# Designing a minibinder against a YgjP-like protein

The target is a YgjP-like metallopeptidase domain-containing protein from the Parcubacteria group.

Target sequence: MHLGRRNRKQYLRVRENARALIRARIEHFNAVYGFRVGKVFIKNHKSHWGSCSEKGNLNFNYKLVFLPAEIADYIIVHELCHLAEFNHSSRFWSLVERATPHHKTFRKQLRLIEQKR

Starting binder sequence: QEEEEEDAEEALFELNYQIAFALVRLQFYKDEEAEVSEELEQVGDGSEDKEELKRLRKYYRRMRKATEKELAALKAKKAAA

Structure prediction before any mutation:
Amino acid sequence: MHLGRRNRKQYLRVRENARALIRARIEHFNAVYGFRVGKVFIKNHKSHWGSCSEKGNLNFNYKLVFLPAEIADYIIVHELCHLAEFNHSSRFWSLVERATPHHKTFRKQLRLIEQKR
Amino acid sequence: QEEEEEDAEEALFELNYQIAFALVRLQFYKDEEAEVSEELEQVGDGSEDKEELKRLRKYYRRMRKATEKELAALKAKKAAA
Repeated sequence: MHLGRRNRKQYLRVRENARALIRARIEHFNAVYGFRVGKVFIKNHKSHWGSCSEKGNLNFNYKLVFLPAEIADYIIVHELCHLAEFNHSSRFWSLVERATPHHKTFRKQLRLIEQKR
Repeated sequence: QEEEEEDAEEALFELNYQIAFALVRLQFYKDEEAEVSEELEQVGDGSEDKEELKRLRKYYRRMRKATEKELAALKAKKAAA
């Protein structure tokens, strides 16, 4: 009860600020791509940083704002590129590289962060 | 010359983004520290909740101070640019 209630309060406190920040960052990166972006949702998941629906909606964990900014950027670009390529093909990674050329380094850093959780 | 202005504009944009990012975290840590402090005023002595709340307050206070230091450094970079 205590931890679960606190987690929900934390989520509610940061959700709208996280949404605004992530939306502005999507707009910045999408200048490179020009994709049609649907709605942006902020979620409270324990295992996922982000996802892209078939309808073009983007979902992000609120905890993204507590990551290093460049790793948060990588996650945002990753989900944005799923608007064009659903699978992790070579074309998908070429799209990611256009906005985040150091994405391989950021993926390694993110894996280390996940292991310490 | 034109390339140098674009690089400076991009650097300033990225600094402003980093500042906005830190401000979101700062407000969160301030709110959590304040809430835990209020909860500490309401719990009884010897409660195991009290010791956990003390650890949380120390954590949020530390994170707030670290974020304030980060924000000050970013603002100094921006002022020097």

Nothing here was measured in an experiment: all structures and binding effects are computational predictions.

## 1. Phe13Ile/Tyr60Leu

Problem: The best design so far is our parent sequence. How does Phe13Ile/Tyr60Leu, changing one residue in each binder helix, compare with it?

Solution: The mutant is disfavored by the calculation. Phe13 rests against target His28, which isoleucine only grazes. Leucine cannot make Tyr60's hydrogen bond to target Gln10, and binder Glu32 also stops packing against that glutamine. Either change could be responsible.

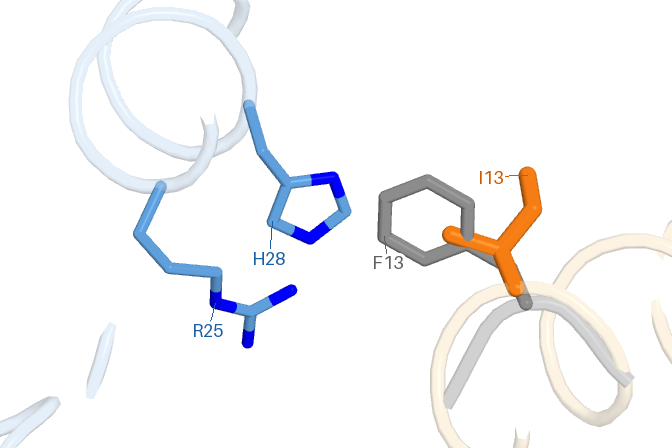
Phe13Ile near target Arg25 and His28, with the old side chain gray, the new one orange and target residues blue. Only one of the repeated predictions is pictured each time, with dashes for its possible hydrogen bonds; a bond that most other predictions lack is treated as absent in the text.

## 2. Glu35Arg

Problem: What happens when Glu35Arg reverses a charge on the binder's first helix?

Solution: The calculation disfavors it. Glu35 forms salt bridges with target Lys9 and Arg13, whereas the mutant cannot be placed reliably on the target. A positive side chain facing positive neighbors probably turns attraction into repulsion.

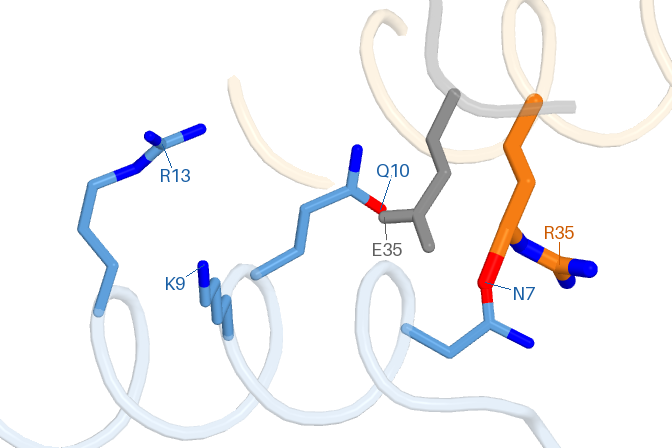
Glu35Arg with target Lys9, Gln10 and Arg13.

## 3. Arg25Lys

Problem: Can lysine stand in for arginine midway along the first helix, as in Arg25Lys?

Solution: This change is disfavored. Binder Arg25 lies against target Val65 and Phe66 and hydrogen-bonds to the Val65 backbone. With lysine, the binding mode becomes uncertain. The charge is unchanged, so arginine's reach and flat guanidinium group seem to matter.

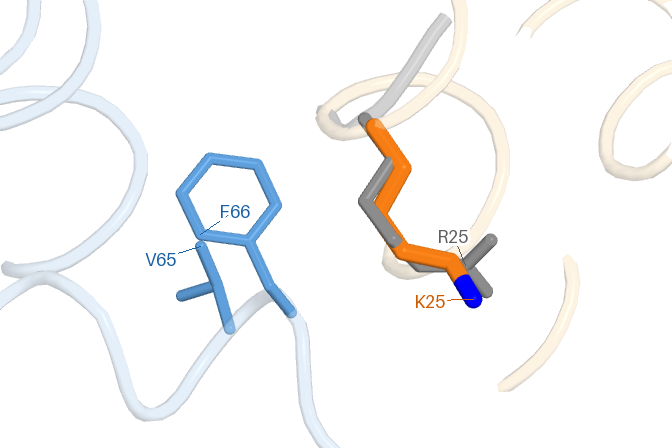
Arg25Lys beside target Val65 and Phe66.

## 4. Tyr17Trp/Glu35Ser

Problem: How does the first helix take Tyr17Trp/Glu35Ser, a larger ring and a small polar residue?

Solution: The pair is disfavored by the calculation, and no dependable complex emerges. Tyr17 contacts target Leu21 and Arg25 and hydrogen-bonds to target Asp73. Tryptophan lacks its hydroxyl, and serine cannot supply Glu35's salt bridges, but the effects cannot be separated.

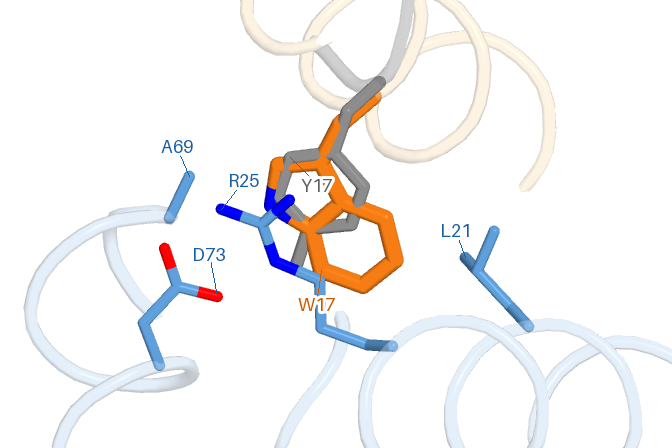
Tyr17Trp among target Leu21, Arg25, Ala69 and Asp73.

## 5. Gln18Arg

Problem: What does a positive charge introduced on the first helix by Gln18Arg do?

Solution: The calculation favors it. Gln18 has no lasting contact with the target, while arginine reaches target Glu70, lies against it and forms a salt bridge. That new charge pair plausibly explains the gain. Arg18 enters the parent sequence.

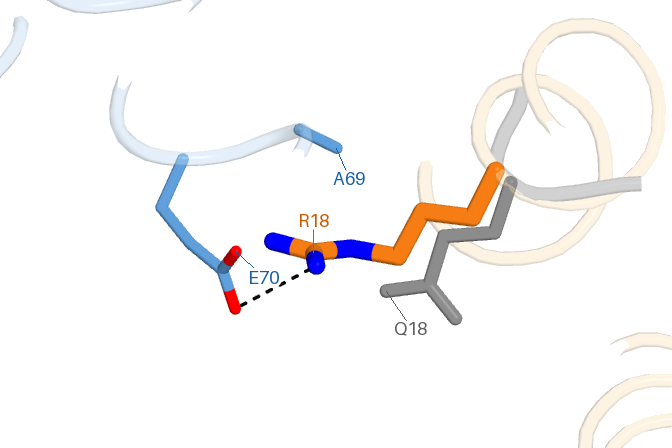
Gln18Arg near target Ala69 and Glu70.

## 6. Glu14Val/Glu39Tyr

Problem: What follows when Glu14Val/Glu39Tyr replaces acids at opposite ends of the interface?

Solution: The mutant is strongly disfavored. Glu14 pairs with target Arg25 and hydrogen-bonds to target His28, while Glu39 pairs with target Arg6. Neither replacement can form a salt bridge, which may be why the model finds no convincing arrangement. Each change's share is unknown.

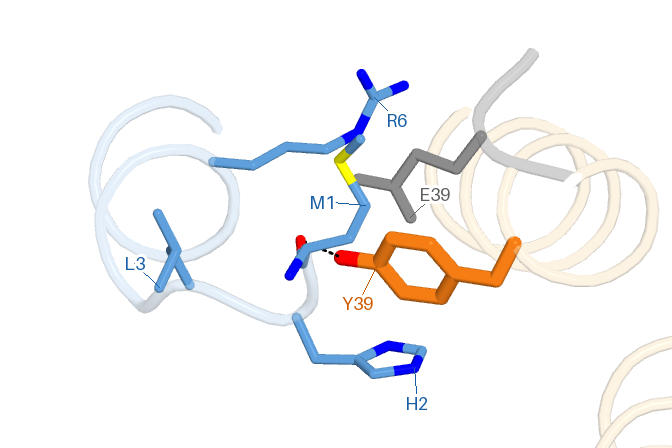
Glu39Tyr near target Met1, His2, Leu3 and Arg6.

## 7. Glu14Asn/Val24Ala

Problem: How do the shorter side chains of Glu14Asn/Val24Ala fare on the first helix?

Solution: The calculation strongly disfavors them, and the complex is poorly defined. Asparagine is polar but has no charge to offer target Arg25. Alanine trims the valine that sits against target Asn17. Either loss could contribute.

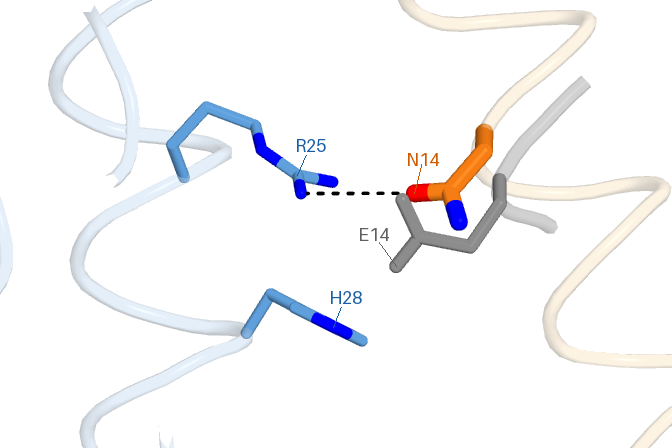
Glu14Asn with target Arg25 and His28.

## 8. Phe13Ser/Ala20Met

Problem: Phe13Ser/Ala20Met shrinks one first-helix residue and enlarges another. What is the net effect?

Solution: The calculation is essentially indifferent, so the parent sequence stays. Serine gives up the contact with target His28, and methionine, like alanine, merely brushes target Leu21. Phe13 appears dispensable, which points suspicion toward Tyr60Leu in the first mutant.

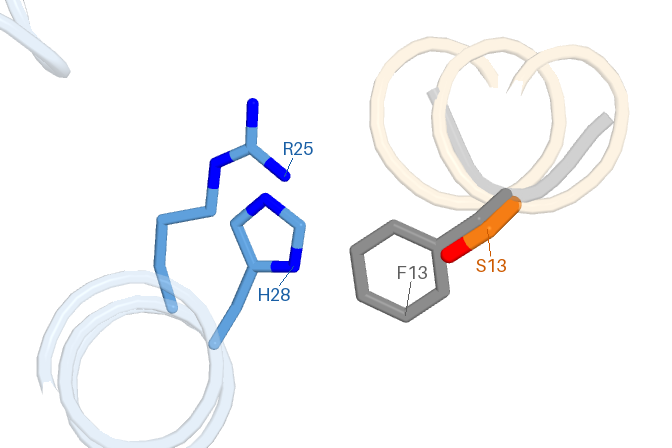
Phe13Ser near target Arg25 and His28.

## 9. Glu14Met

Problem: What does Glu14Met do alone, putting an uncharged chain of similar length in place of the acid?

Solution: It is strongly disfavored, with no trustworthy placement of the binder. Methionine would remove Glu14's potentially repulsive approach to target Asp73, but also its bonds to target Arg25 and His28. Together with the valine and asparagine mutants, this suggests that the negative charge is needed.

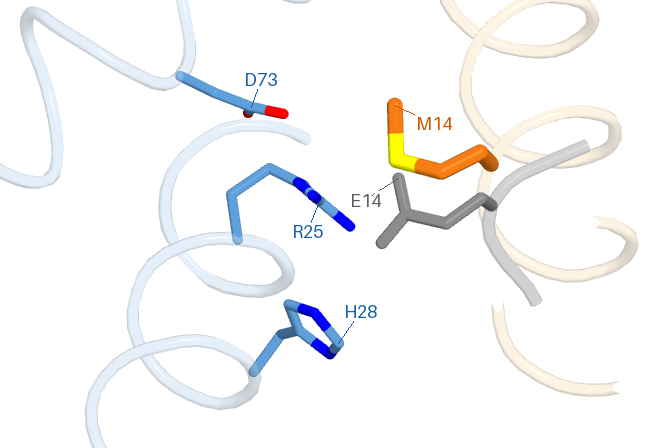
Glu14Met among target Arg25, His28 and Asp73.

## 10. Glu32His

Problem: Can histidine serve farther along the first helix, as in Glu32His?

Solution: This mutant is strongly disfavored by the calculation. Glu32 bridges target Arg6 and Arg13, and both touches and hydrogen-bonds to target Gln10. With histidine, the model cannot settle on a binding mode. A mostly neutral ring is presumably a poor partner for these arginines.

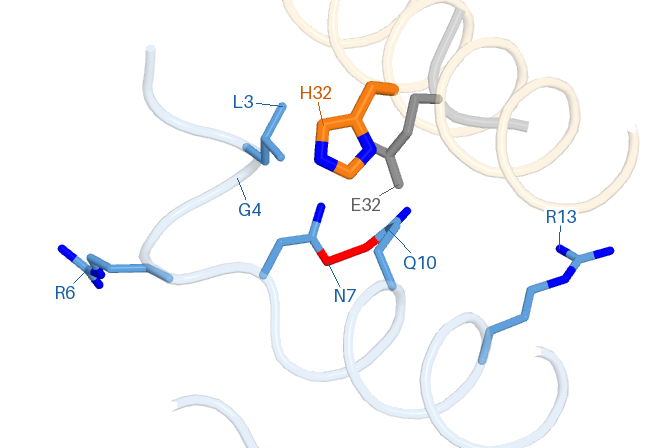
Glu32His with target Arg6, Gln10 and Arg13.

## 11. Glu14Asp

Problem: What if Glu14Asp keeps the charge but shortens the side chain?

Solution: The change is disfavored, though less than the uncharged replacements. Aspartate retains the salt bridge with target Arg25 and is no longer close to target Asp73, but it loses the hydrogen bond to target His28. Binder Glu32 also loses its hydrogen bond to target Gln10. These losses may account for the decline.

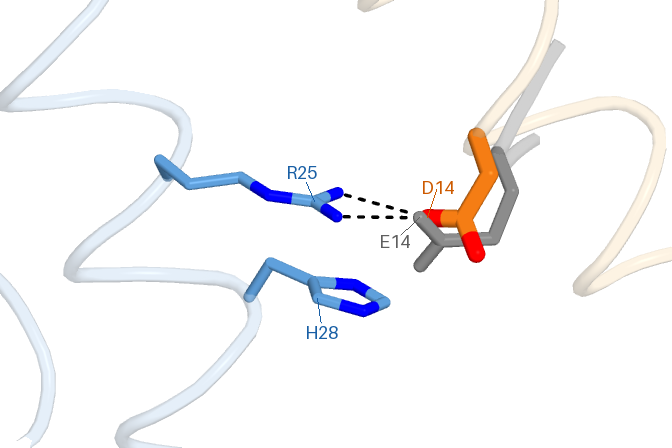
Glu14Asp beside target Arg25 and His28.

## 12. Phe21Arg

Problem: What comes of trading a ring for a charge in the middle of the first helix, with Phe21Arg?

Solution: The trade is favored by the calculation. Phe21 nestles among target Leu21, Val65, Ala69 and Ala72. Arginine keeps all but Ala72 and adds hydrogen bonds to the backbone of target Val65 and the loop residue Leu67. Its long stem apparently preserves the packing while its tip finds carbonyl oxygens. Although binder Tyr17 loses touch with target Leu21, Arg21 joins the parent sequence.

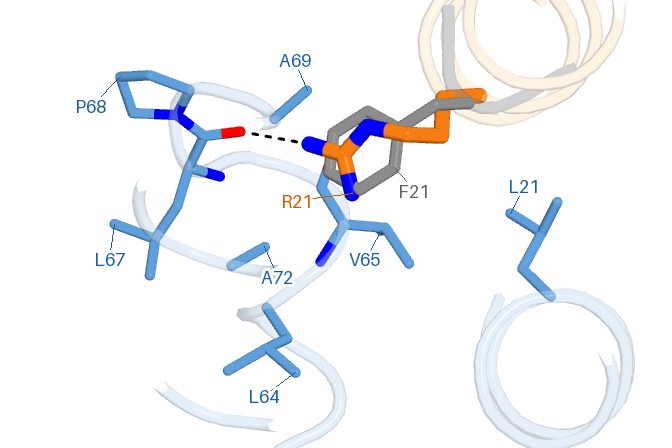
Phe21Arg among target Leu21, Val65, Leu67, Ala69 and Ala72.

## 13. Glu14Asp

Problem: How does Glu14Asp fare now that the binder carries Arg21?

Solution: The calculation has no real preference, and Glu14 is retained. Both acids pair with target Arg25, and this parent sequence has no Glu14 bond to target His28 to lose. Aspartate sits near target Asp73, but new contacts may compensate: binder Glu10 bonds to target His28, Arg18 meets target Ala69, and Arg21 bonds to the target's Leu64 backbone.

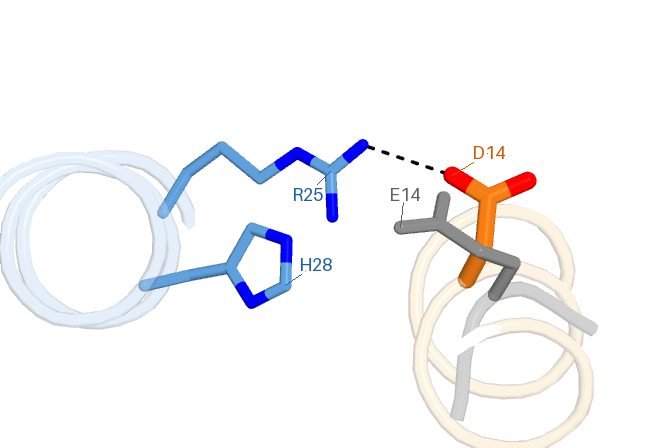
Glu14Asp with target Arg25 and His28.

## 14. Arg25Lys/Leu56Gln

Problem: What is the effect of Arg25Lys/Leu56Gln, one change in each helix?

Solution: The calculation strongly disfavors the combination. Lysine still touches target Phe66 but loses both the packing and the backbone hydrogen bond at target Val65. Leu56 leans on target Arg6, which glutamine scarcely reaches. Because Arg25Lys is disfavored alone, it probably contributes here too.

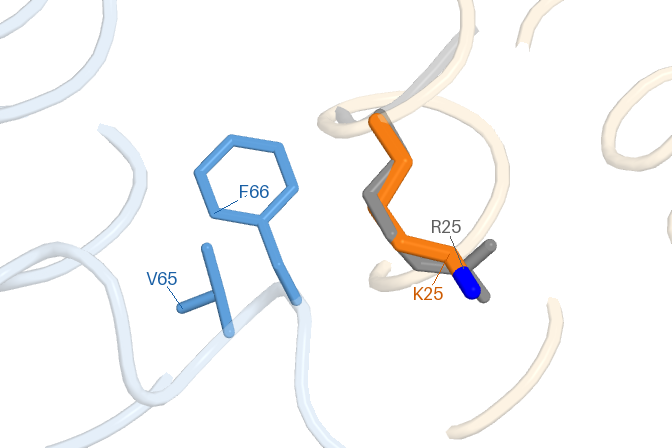
Arg25Lys near target Val65 and Phe66.

## 15. Tyr60Arg

Problem: How does the second helix take an arginine, through Tyr60Arg?

Solution: The mutant is disfavored. The hydrogen bond to target Gln10 disappears, and binder Glu32 loses its bonds to target Arg6, Gln10 and Arg13. Binder Asp31 gains a salt bridge with target Arg13, and Arg21 a bond to the target's Leu64 backbone, evidently not enough. Glu32 is also disturbed in the Tyr60Leu mutant, so the tyrosine may help position it.

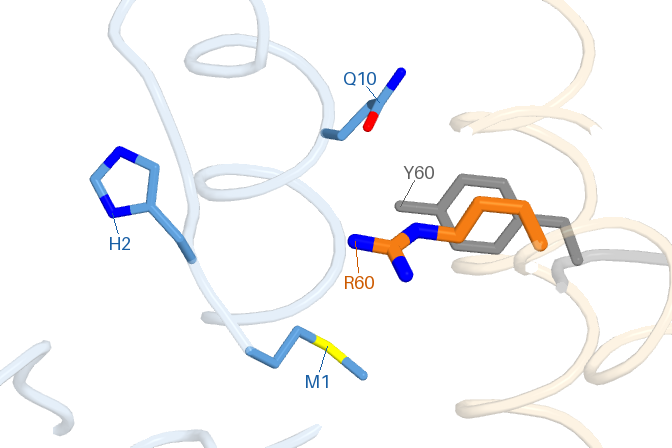
Tyr60Arg near target Met1, His2 and Gln10.

## 16. Asp31Thr/Leu56Gln

Problem: What happens when Asp31Thr/Leu56Gln puts a neutral polar residue in each helix?

Solution: The calculation favors this pair, and both changes pass into the parent sequence. Threonine rests against target Arg13 as aspartate does, while glutamine only skims target Leu3 and Arg6, giving up leucine's closer packing. These contacts do not explain the gain, and neither change can be credited alone.

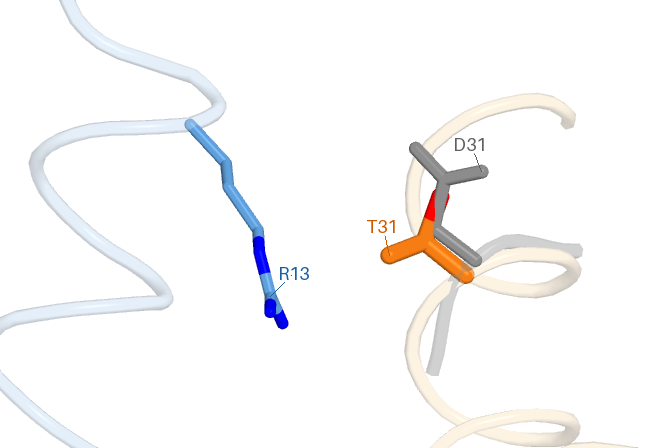
Asp31Thr beside target Arg13.

## 17. Glu10Ala/Lys58Arg

Problem: What does Glu10Ala/Lys58Arg do, removing an acid from the first helix and swapping bases in the second?

Solution: It is neither favored nor disfavored, and the parent sequence stands. Neither position holds a steady contact with the target before or after, consistent with the lack of effect.

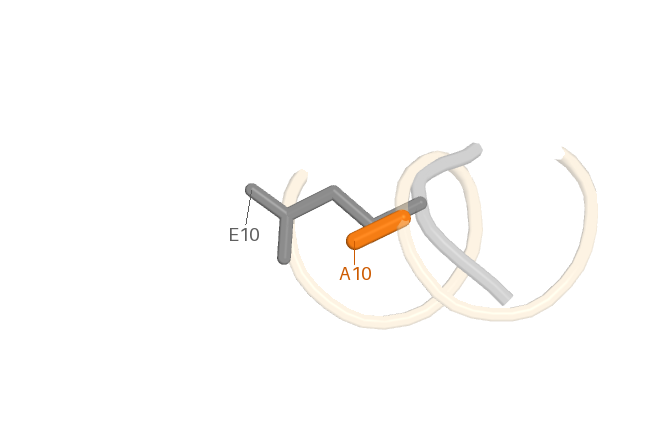
Glu10Ala, with no target residue close enough to be drawn.

## 18. Ala20Glu/Glu39Asp

Problem: How does Ala20Glu/Glu39Asp fare, adding one acid to the first helix and shortening another?

Solution: It is disfavored by the calculation. Glu20, like alanine, hardly contacts target Leu21. Asp39 loses the salt bridge with target Arg6 and only grazes target Met1, although binder Tyr17 regains its hydrogen bond to target Asp73. The lost bridge is a plausible cause, but the added charge may also matter.

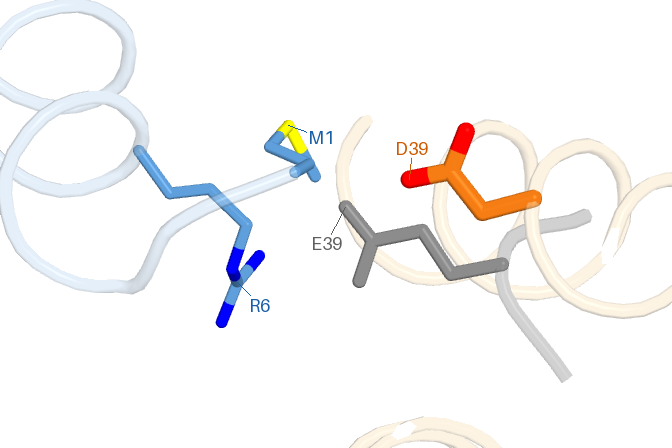
Glu39Asp with target Met1 and Arg6.

## What the predictions favor

The best design carries Gln18Arg/Phe21Arg/Asp31Thr/Leu56Gln. The calculation strongly favors it over the starting binder and models its interface with confidence.

Final binder sequence: QEEEEEDAEEALFELNYRIARALVRLQFYKTEEAEVSEELEQVGDGSEDKEELKRQRKYYRRMRKATEKELAALKAKKAAA

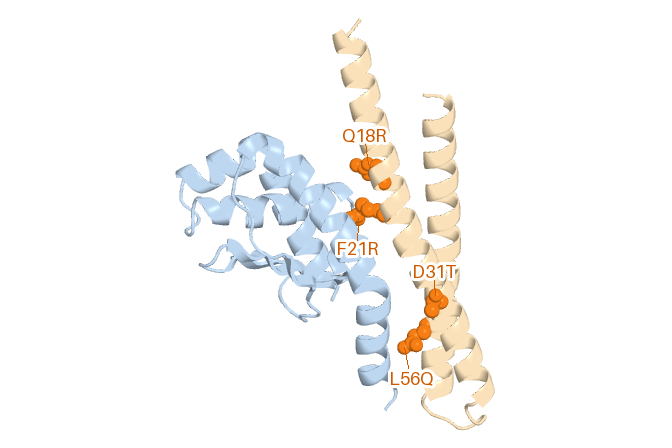
The whole final complex, with the target pale blue, the binder pale orange and side chains that differ from the start as orange spheres.

The binder's first helix carries most of the modelled interface. The predictions favor acids opposite the target's basic residues: Glu14 for target Arg25, and Glu32, Glu35 and probably Glu39 for the patch of target Arg6, Lys9 and Arg13. Aspartate can serve at position 14, depending on its surroundings.

Between these acids, the predictions favor arginines. Binder Arg18 pairs with target Glu70, while Arg21 and Arg25 combine packing with backbone hydrogen bonds around target Val65. Binder Tyr17, Val24, Phe28 and Tyr29 add packing, the last two against target Phe66, though none is tested alone. On the second helix, Tyr60 is preferred for target Gln10. Thr31 and Gln56 are favored as a pair, and positions 10, 13 and 58 appear more tolerant.

The changes to avoid, by these predictions, are removing or reversing the interface's paired negative charges, substituting lysine for binder Arg25, and giving up the hydrogen bond from Tyr60.